User: The target is a post-transcriptional regulator from Bacillales.

Target sequence: MIEELCISKAKEFRLIGYEYVTGEDIWDCVSEKYKKNGNPALHKVVNDILSLKSTQFMNWMTLSVYKGPPR

Starting nanobody, numbered sequentially along the chain: EVQLQASGGGFVQPGGSLRLSCAASGYNFSLFNQGWFRQAPGKEREFVSAIAALFGGRTYYADSVKGRFTISRDNSKNTVYLQMNSLRAEDTATYYCAPVRRLPSGRWVPVFDYWGQGTQVTVSS

Backbone model:
Amino acid sequence: MIEELCISKAKEFRLIGYEYVTGEDIWDCVSEKYKKNGNPALHKVVNDILSLKSTQFMNWMTLSVYKGPPR
Amino acid sequence: EVQLQASGGGFVQPGGSLRLSCAASGYNFSLFNQGWFRQAPGKEREFVSAIAALFGGRTYYADSVKGRFTISRDNSKNTVYLQMNSLRAEDTATYYCAPVRRLPSGRWVPVFDYWGQGTQVTVSS
Repeated sequence: MIEELCISKAKEFRLIGYEYVTGEDIWDCVSEKYKKNGNPALHKVVNDILSLKSTQFMNWMTLSVYKGPPR
Repeated sequence: EVQLQASGGGFVQPGGSLRLSCAASGYNFSLFNQGWFRQAPGKEREFVSAIAALFGGRTYYADSVKGRFTISRDNSKNTVYLQMNSLRAEDTATYYCAPVRRLPSGRWVPVFDYWGQGTQVTVSS
């Protein structure tokens, strides 16, 4: 279910003109919300995927946030 | 509280094999991508491998380990594994596991700001 929602959201964004978006990109974007609470309820995850707007996703794509130690 | 317990390290001759395990708790393991990093003394920690939470569990490898290392996961045990074959002296390092996410740049970073103790791998004749 989560996987299929991410694929569907990526397809939606590709139809709008964001040609190279994948379901993996959608998940990496959405899952950033869970870095401080790694146990989200399923309905929250579903809502976060369904409510993701293309402008929010594009901001995430253009604003890289480094959170780990240097390589 | 997040806990990451890597094990399975040891001393091995060049060309040998080891299998690392990492038991994780304190977060929804199955929801997150999982990864391995390593750090040799005096060097920066570097990415080794990742396995996706979704999309058939796609795997990713640093160029230096492709073809020799295999990552896998068992969600029922909250455990990620690293099978290391054809080991070389340059693989000597402390190996760390962590839940990871991929940045838009393509770089893998830990989700939480915590590494655990890791497990030592020493490849020496």

None of these binders has been made or tested, so all structures and binding effects are predictions.

Would you expect changing the binder's Gly26 to Arg to destabilise the complex?

Reply: No, its stability likely stays about the same. Gly26, in CDR1, has no steady target contact, and arginine only grazes target Lys36. Nearby, binder Asn28 trades a backbone hydrogen bond with target Gly38 for bonds to Tyr34 and Lys35, with no evident net benefit. The starting sequence remains the working design.

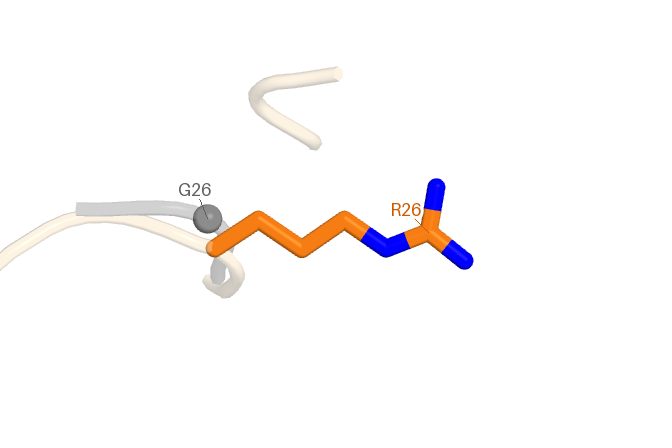
Gly26 to Arg, with the old residue gray and the new one orange; target residues, blue elsewhere, are too distant to be drawn. Each close-up shows one of several predicted models, with close polar atoms joined by dashes; only those that persist from model to model count as bonds in the text.

User: Suppose the binder's Phe55 is changed to Ile. What happens to binding?

Reply: It probably weakens. This CDR2 ring lies against target Glu3, Ile7, Gly23 and Glu24, while its backbone hydrogen-bonds to Glu3. The variant cannot be placed reliably, so it is only an inference that smaller, branched isoleucine covers these helices less well. Phe55 stays.

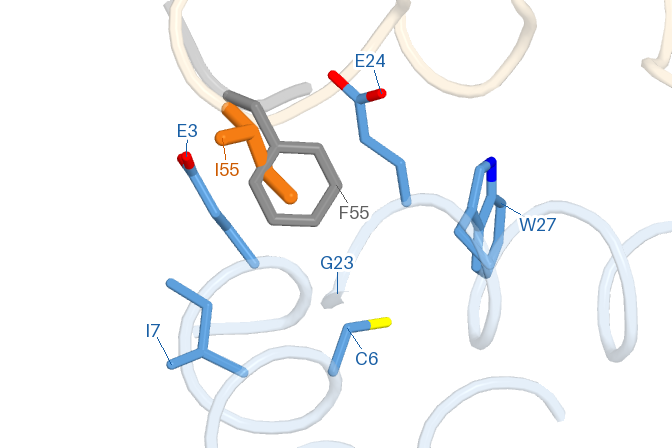
Phe55 to Ile, with target Glu3, Ile7, Gly23, Glu24 and Trp27.

User: Assess whether Leu103 to Gln in the binder damages binding.

Reply: It doesn't; predicted binding is stable. In CDR3, leucine only brushes target Tyr66, and glutamine only brushes Ser64 and Gly68. Such marginal contact may explain why a polar side chain is tolerated. The replacement is not kept.

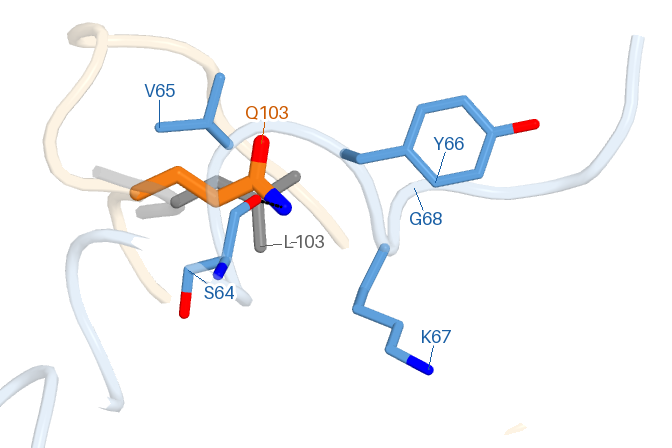
Leu103 to Gln, beside target Ser64 through Gly68.

User: Can you tell me how binding shifts, if at all, with Tyr27 to Asp and Pro104 to His in the binder?

Reply: It is predicted to shift sharply downward. Tyr27 skims target Gly38 and Asn39, and Pro104 rests against target Trp60 and Met61. The variant has no dependable modelled placement, and neither replacement can be blamed alone. Both are dropped.

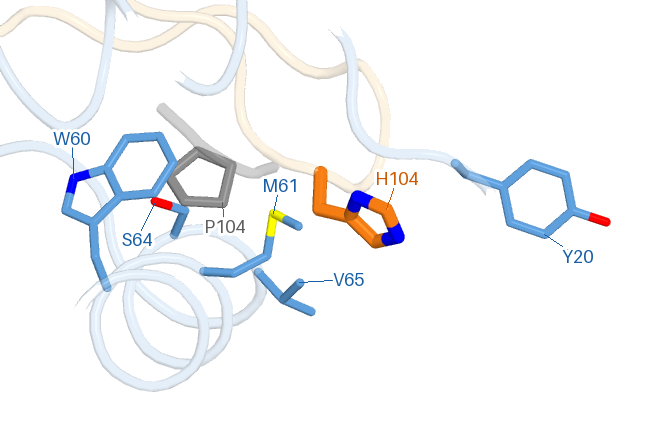
Pro104 to His, with target Tyr20, Trp60, Met61, Ser64 and Val65.

User: Should the binder's Ala52 to Arg go into affinity maturation?

Reply: Yes; it is predicted to boost binding greatly. Alanine at this CDR2 position makes no steady contact, whereas arginine lies along target Glu24 and forms salt bridges with both Glu24 and Asp28. A long, positive side chain appears to suit these acids, a helical turn apart, even though binder Tyr60 loses its hydrogen bond to Glu24. Arg52 enters the working design.

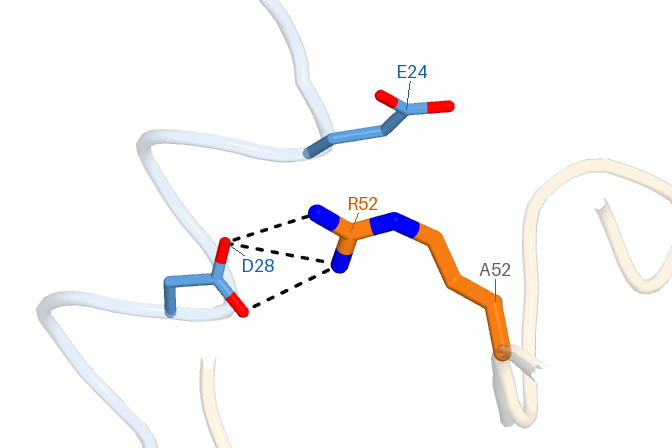
Ala52 to Arg, with target Glu24 and Asp28.

User: Tell me if Leu31 to Met with Phe55 to Ile in the binder compromises binding.

Reply: Yes, predicted binding is badly compromised. Leu31 sits against target Trp27 and Pro40, and Phe55 now also reaches that tryptophan. Disturbing both hydrophobic contacts may be costly, but the variant's position is too uncertain to show new contacts. Neither replacement is kept.

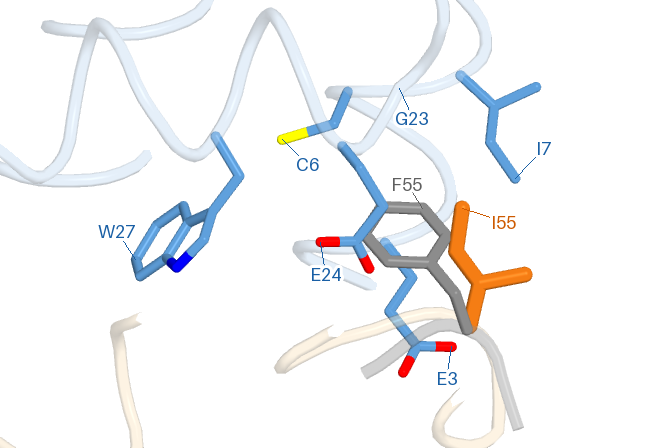
Phe55 to Ile, among target Glu3, Cys6, Ile7, Gly23, Glu24 and Trp27.

User: Would you expect the binder's Tyr27 to Arg to destabilise the complex?

Reply: No, stability is likely unchanged. Tyrosine leans on target Gly38, while arginine hydrogen-bonds with target Asn39 and the Pro40 backbone. Binder Asn28 and Phe32 lose their contacts with Gly38, so gains and losses on this loop may cancel. Tyr27 stays.

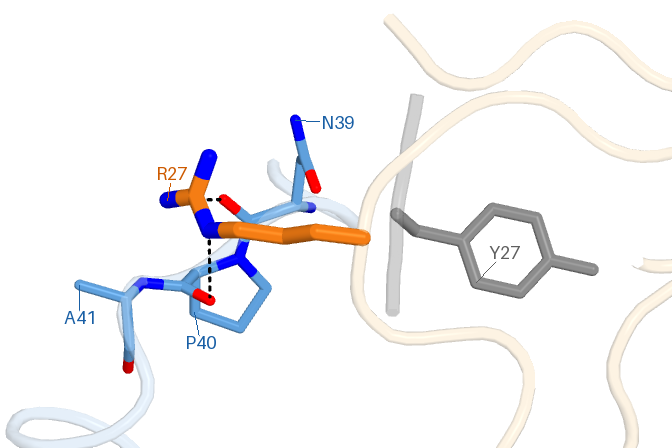
Tyr27 to Arg, with target Asn39, Pro40 and Ala41.

User: Suppose Arg52 to Ser and Pro104 to Leu are introduced into the binder. What happens?

Reply: Binding probably weakens. Serine hardly reaches target Glu24, and the salt bridges vanish. Leucine keeps proline's contact with target Met61 but loses Trp60 and Ser64, and the binder shifts on the target. Either replacement could contribute, and both are discarded.

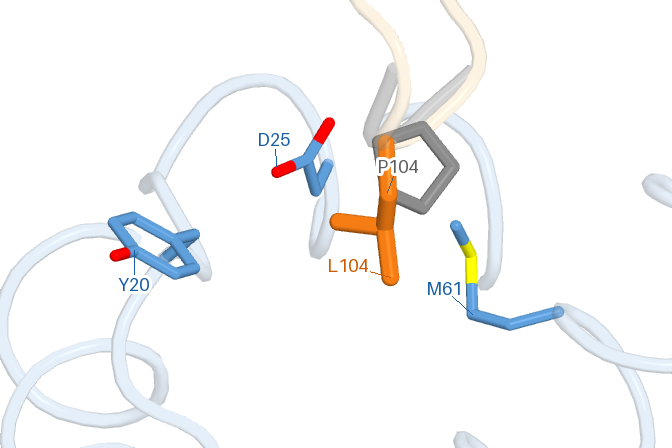
Pro104 to Leu, with target Tyr20, Asp25 and Met61.

User: Assess whether Arg52 to Thr with Pro104 to Tyr in the binder damages binding.

Reply: It does; predicted binding suffers. Threonine, short and neutral, cannot replace the salt bridges. Tyrosine reaches target Tyr20 and Val21 and retains Met61, but gives up Trp60 and Ser64. The binder moves again, losing CDR1 contacts with target Gly38. The new contacts apparently fail to compensate, and the working design stands.

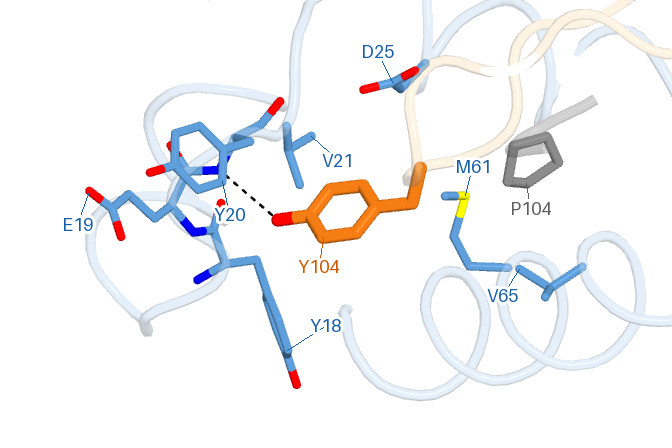
Pro104 to Tyr, with target residues including Tyr20, Val21 and Met61.

User: How does binding shift, if at all, with the binder's Tyr27 to Phe and Leu54 to Ile?

Reply: It likely doesn't shift. Phenylalanine meets target Gly38 as tyrosine does, and isoleucine preserves leucine's contacts with target Glu3 and Trp27. Similar side chains seem to do similar work here. Neither is carried forward.

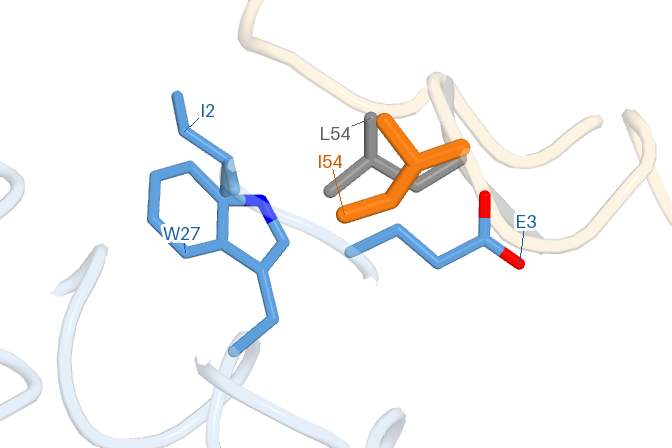
Leu54 to Ile, with target Ile2, Glu3 and Trp27.

User: Should the binder's Tyr27 to Phe go into affinity maturation alone?

Reply: It is optional; predicted binding is unaffected. Either ring rests on target Gly38, which suggests the hydroxyl adds little. The working design keeps tyrosine.

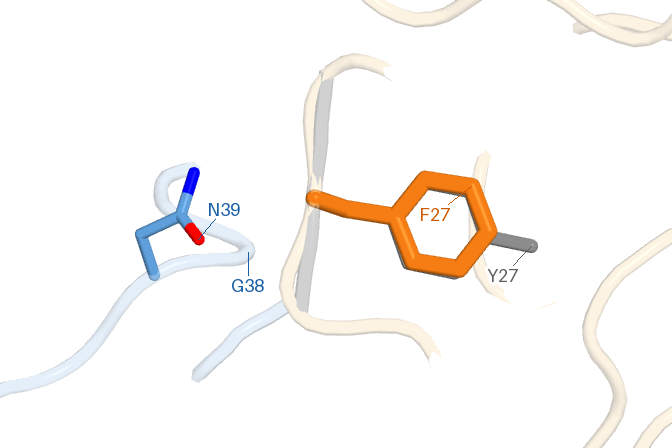
Tyr27 to Phe, with target Gly38 and Asn39.

User: Tell me if the binder's Pro104 to Val compromises binding.

Reply: Yes, binding is likely compromised. Proline contacts target Trp60, Met61 and Ser64, whereas valine contacts Met61 and Val65. CDR1 contacts with target Gly38 also disappear. This step isolates position 104 and suggests that hydrophobicity is not enough: proline's compact ring and restricted backbone may fit CDR3 to this helix. Pro104 stays.

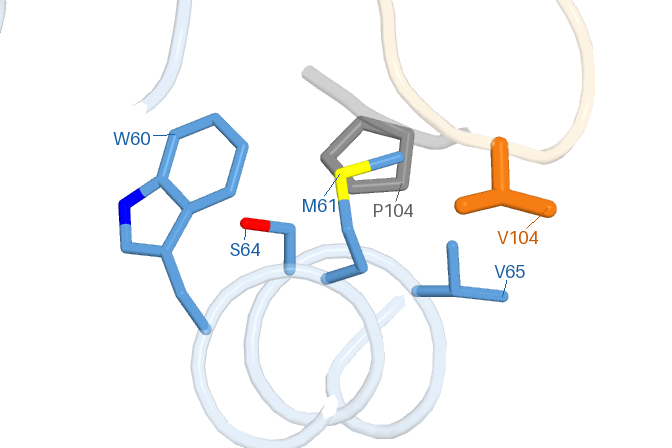
Pro104 to Val, with target Trp60, Met61, Ser64 and Val65.

User: Would you expect the binder's Arg107 to Lys to destabilise the complex?

Reply: No, stability likely stays the same. This CDR3 arginine only grazes target Pro69, and lysine keeps the charge without any steady contact, so there seems little to lose. The working design is unchanged.

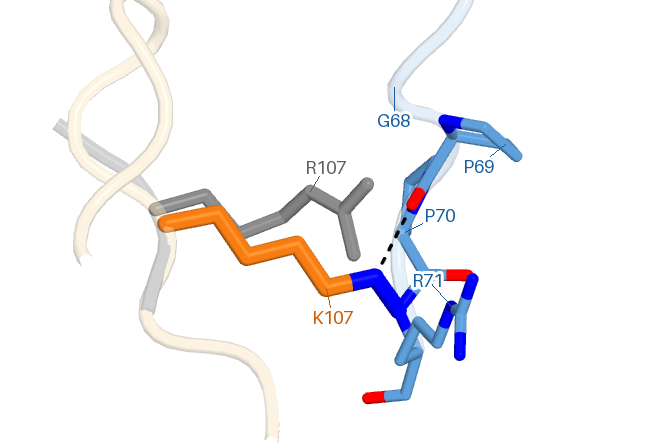
Arg107 to Lys, near target Gly68 through Arg71.

User: Suppose the binder receives Asn33 to Gln and Phe55 to Ile. What happens to binding?

Reply: It probably weakens a great deal. In CDR1, glutamine turns a faint contact with target Asp28 into a hydrogen bond. Isoleucine, however, loses target Ile7 and Trp27 and the backbone hydrogen bond to Glu3. That fits the earlier setback with Ile55 alone, although Gln33 may add to the damage. Both are dropped.

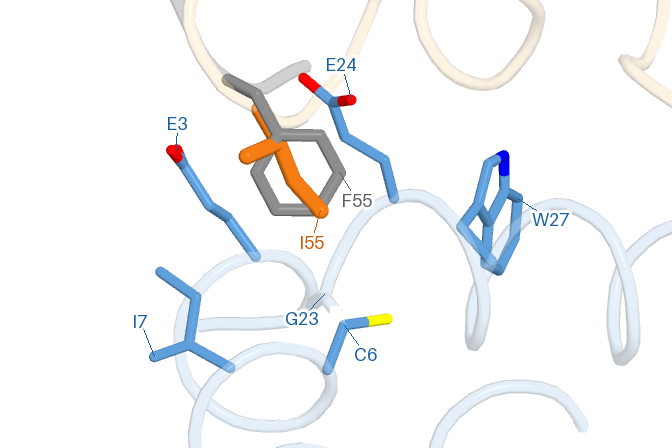
Phe55 to Ile, beside target Glu3, Ile7, Gly23, Glu24 and Trp27.

User: Assess whether the binder's Ser105 to Tyr damages binding.

Reply: It doesn't; modelled binding holds steady. Serine has no lasting target contact, and even bulky tyrosine only skims target Val65, so this CDR3 position appears peripheral. Ser105 stays.

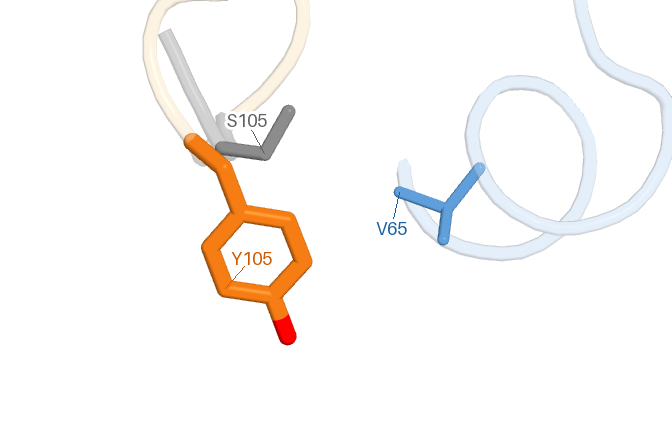
Ser105 to Tyr, with target Val65.

User: Can you tell me how binding shifts, if at all, with the binder's Asn28 to Thr and Leu31 to Trp?

Reply: It is predicted to shift upward. Threonine preserves the backbone hydrogen bonds to target Gly38 and Asn39 and adds side-chain bonds to both. Leucine lies against target Trp27 and Pro40; tryptophan keeps the backbone bond to Trp27 and spreads over Ile2, Pro40, Leu42 and Val45. A hydroxyl plausibly suits the polar loop, and a broad ring the hydrophobic patch, but this step cannot divide the credit. Both join the working design.

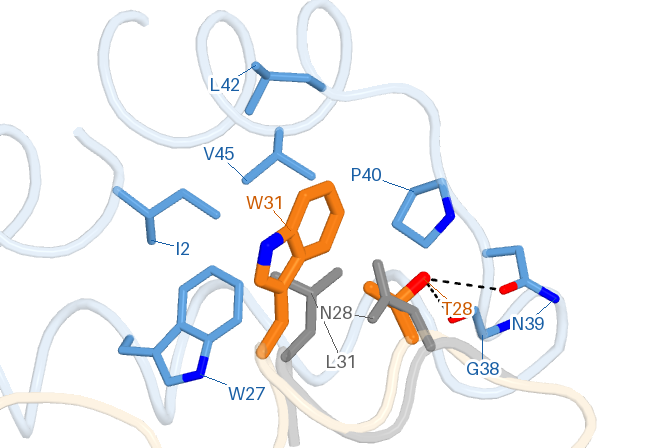
Asn28 to Thr and Leu31 to Trp, with target Ile2, Trp27, Gly38, Asn39, Pro40, Leu42 and Val45.

User: Should the binder's Leu54 to Phe and Val111 to Leu go into affinity maturation?

Reply: Yes; together they are expected to boost binding. Phenylalanine meets the same target residues as leucine, namely Ile2, Glu3 and Trp27, and Leu111 in CDR3 rests on target Lys35 as valine does. Binder Phe32 gains contacts with target Trp27 and Ser31. The larger side chains may fit more snugly, though their unchanged partners do not reveal which one matters. Both are kept.

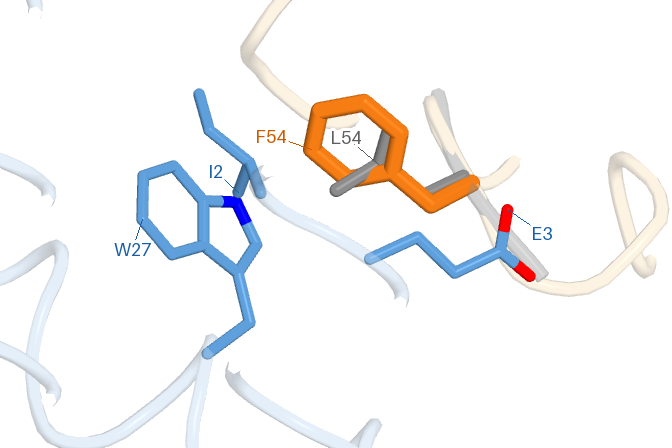
Leu54 to Phe, with target Ile2, Glu3 and Trp27.

User: Which design comes out best, and what does this target want from a binder?

Reply: The best carries Asn28 to Thr, Leu31 to Trp, Ala52 to Arg, Leu54 to Phe and Val111 to Leu. It is predicted to bind far better than the starting nanobody, with a confidently modelled interface.

Final sequence: EVQLQASGGGFVQPGGSLRLSCAASGYTFSWFNQGWFRQAPGKEREFVSAIRAFFGGRTYYADSVKGRFTISRDNSKNTVYLQMNSLRAEDTATYYCAPVRRLPSGRWVPLFDYWGQGTQVTVSS

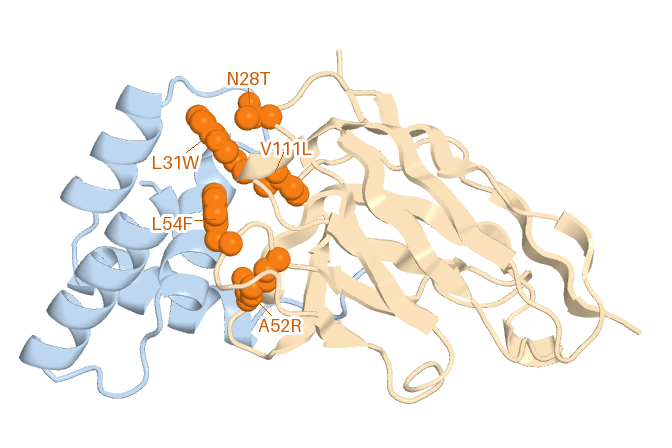
The whole final complex, with the target pale blue, the binder pale orange and the side chains that differ from the start as orange spheres.

The predictions favor long, positive side chains facing the target's acidic helix. Binder Arg52, the only replacement to give a gain alone, bridges target Glu24 and Asp28, while binder Arg58 and Arg101 pair with target Glu24 and Glu32 respectively.

They also favor aromatic rings on the neighbouring surfaces: binder Trp31 on target Ile2, Pro40, Leu42 and Val45, and binder Phe54 and Phe55 around target Glu3 and Trp27. Binder Thr28 supplies hydrogen bonds to the target's Gly38 and Asn39. In CDR3, Pro104 fits against target Trp60, Met61 and Ser64, and hydrophobic Leu111 and Phe112 meet target Lys35. The support for Thr28 with Trp31, and for Phe54 with Leu111, applies to each pair together.

The predictions argue against isoleucine at binder position 55 and against replacing Pro104, since every variant with either change fares worse. Short, neutral residues at 52 forfeit the salt bridges. The replacements tried at binder positions 26, 103, 105 and 107 offer little, as do arginine and phenylalanine at 27.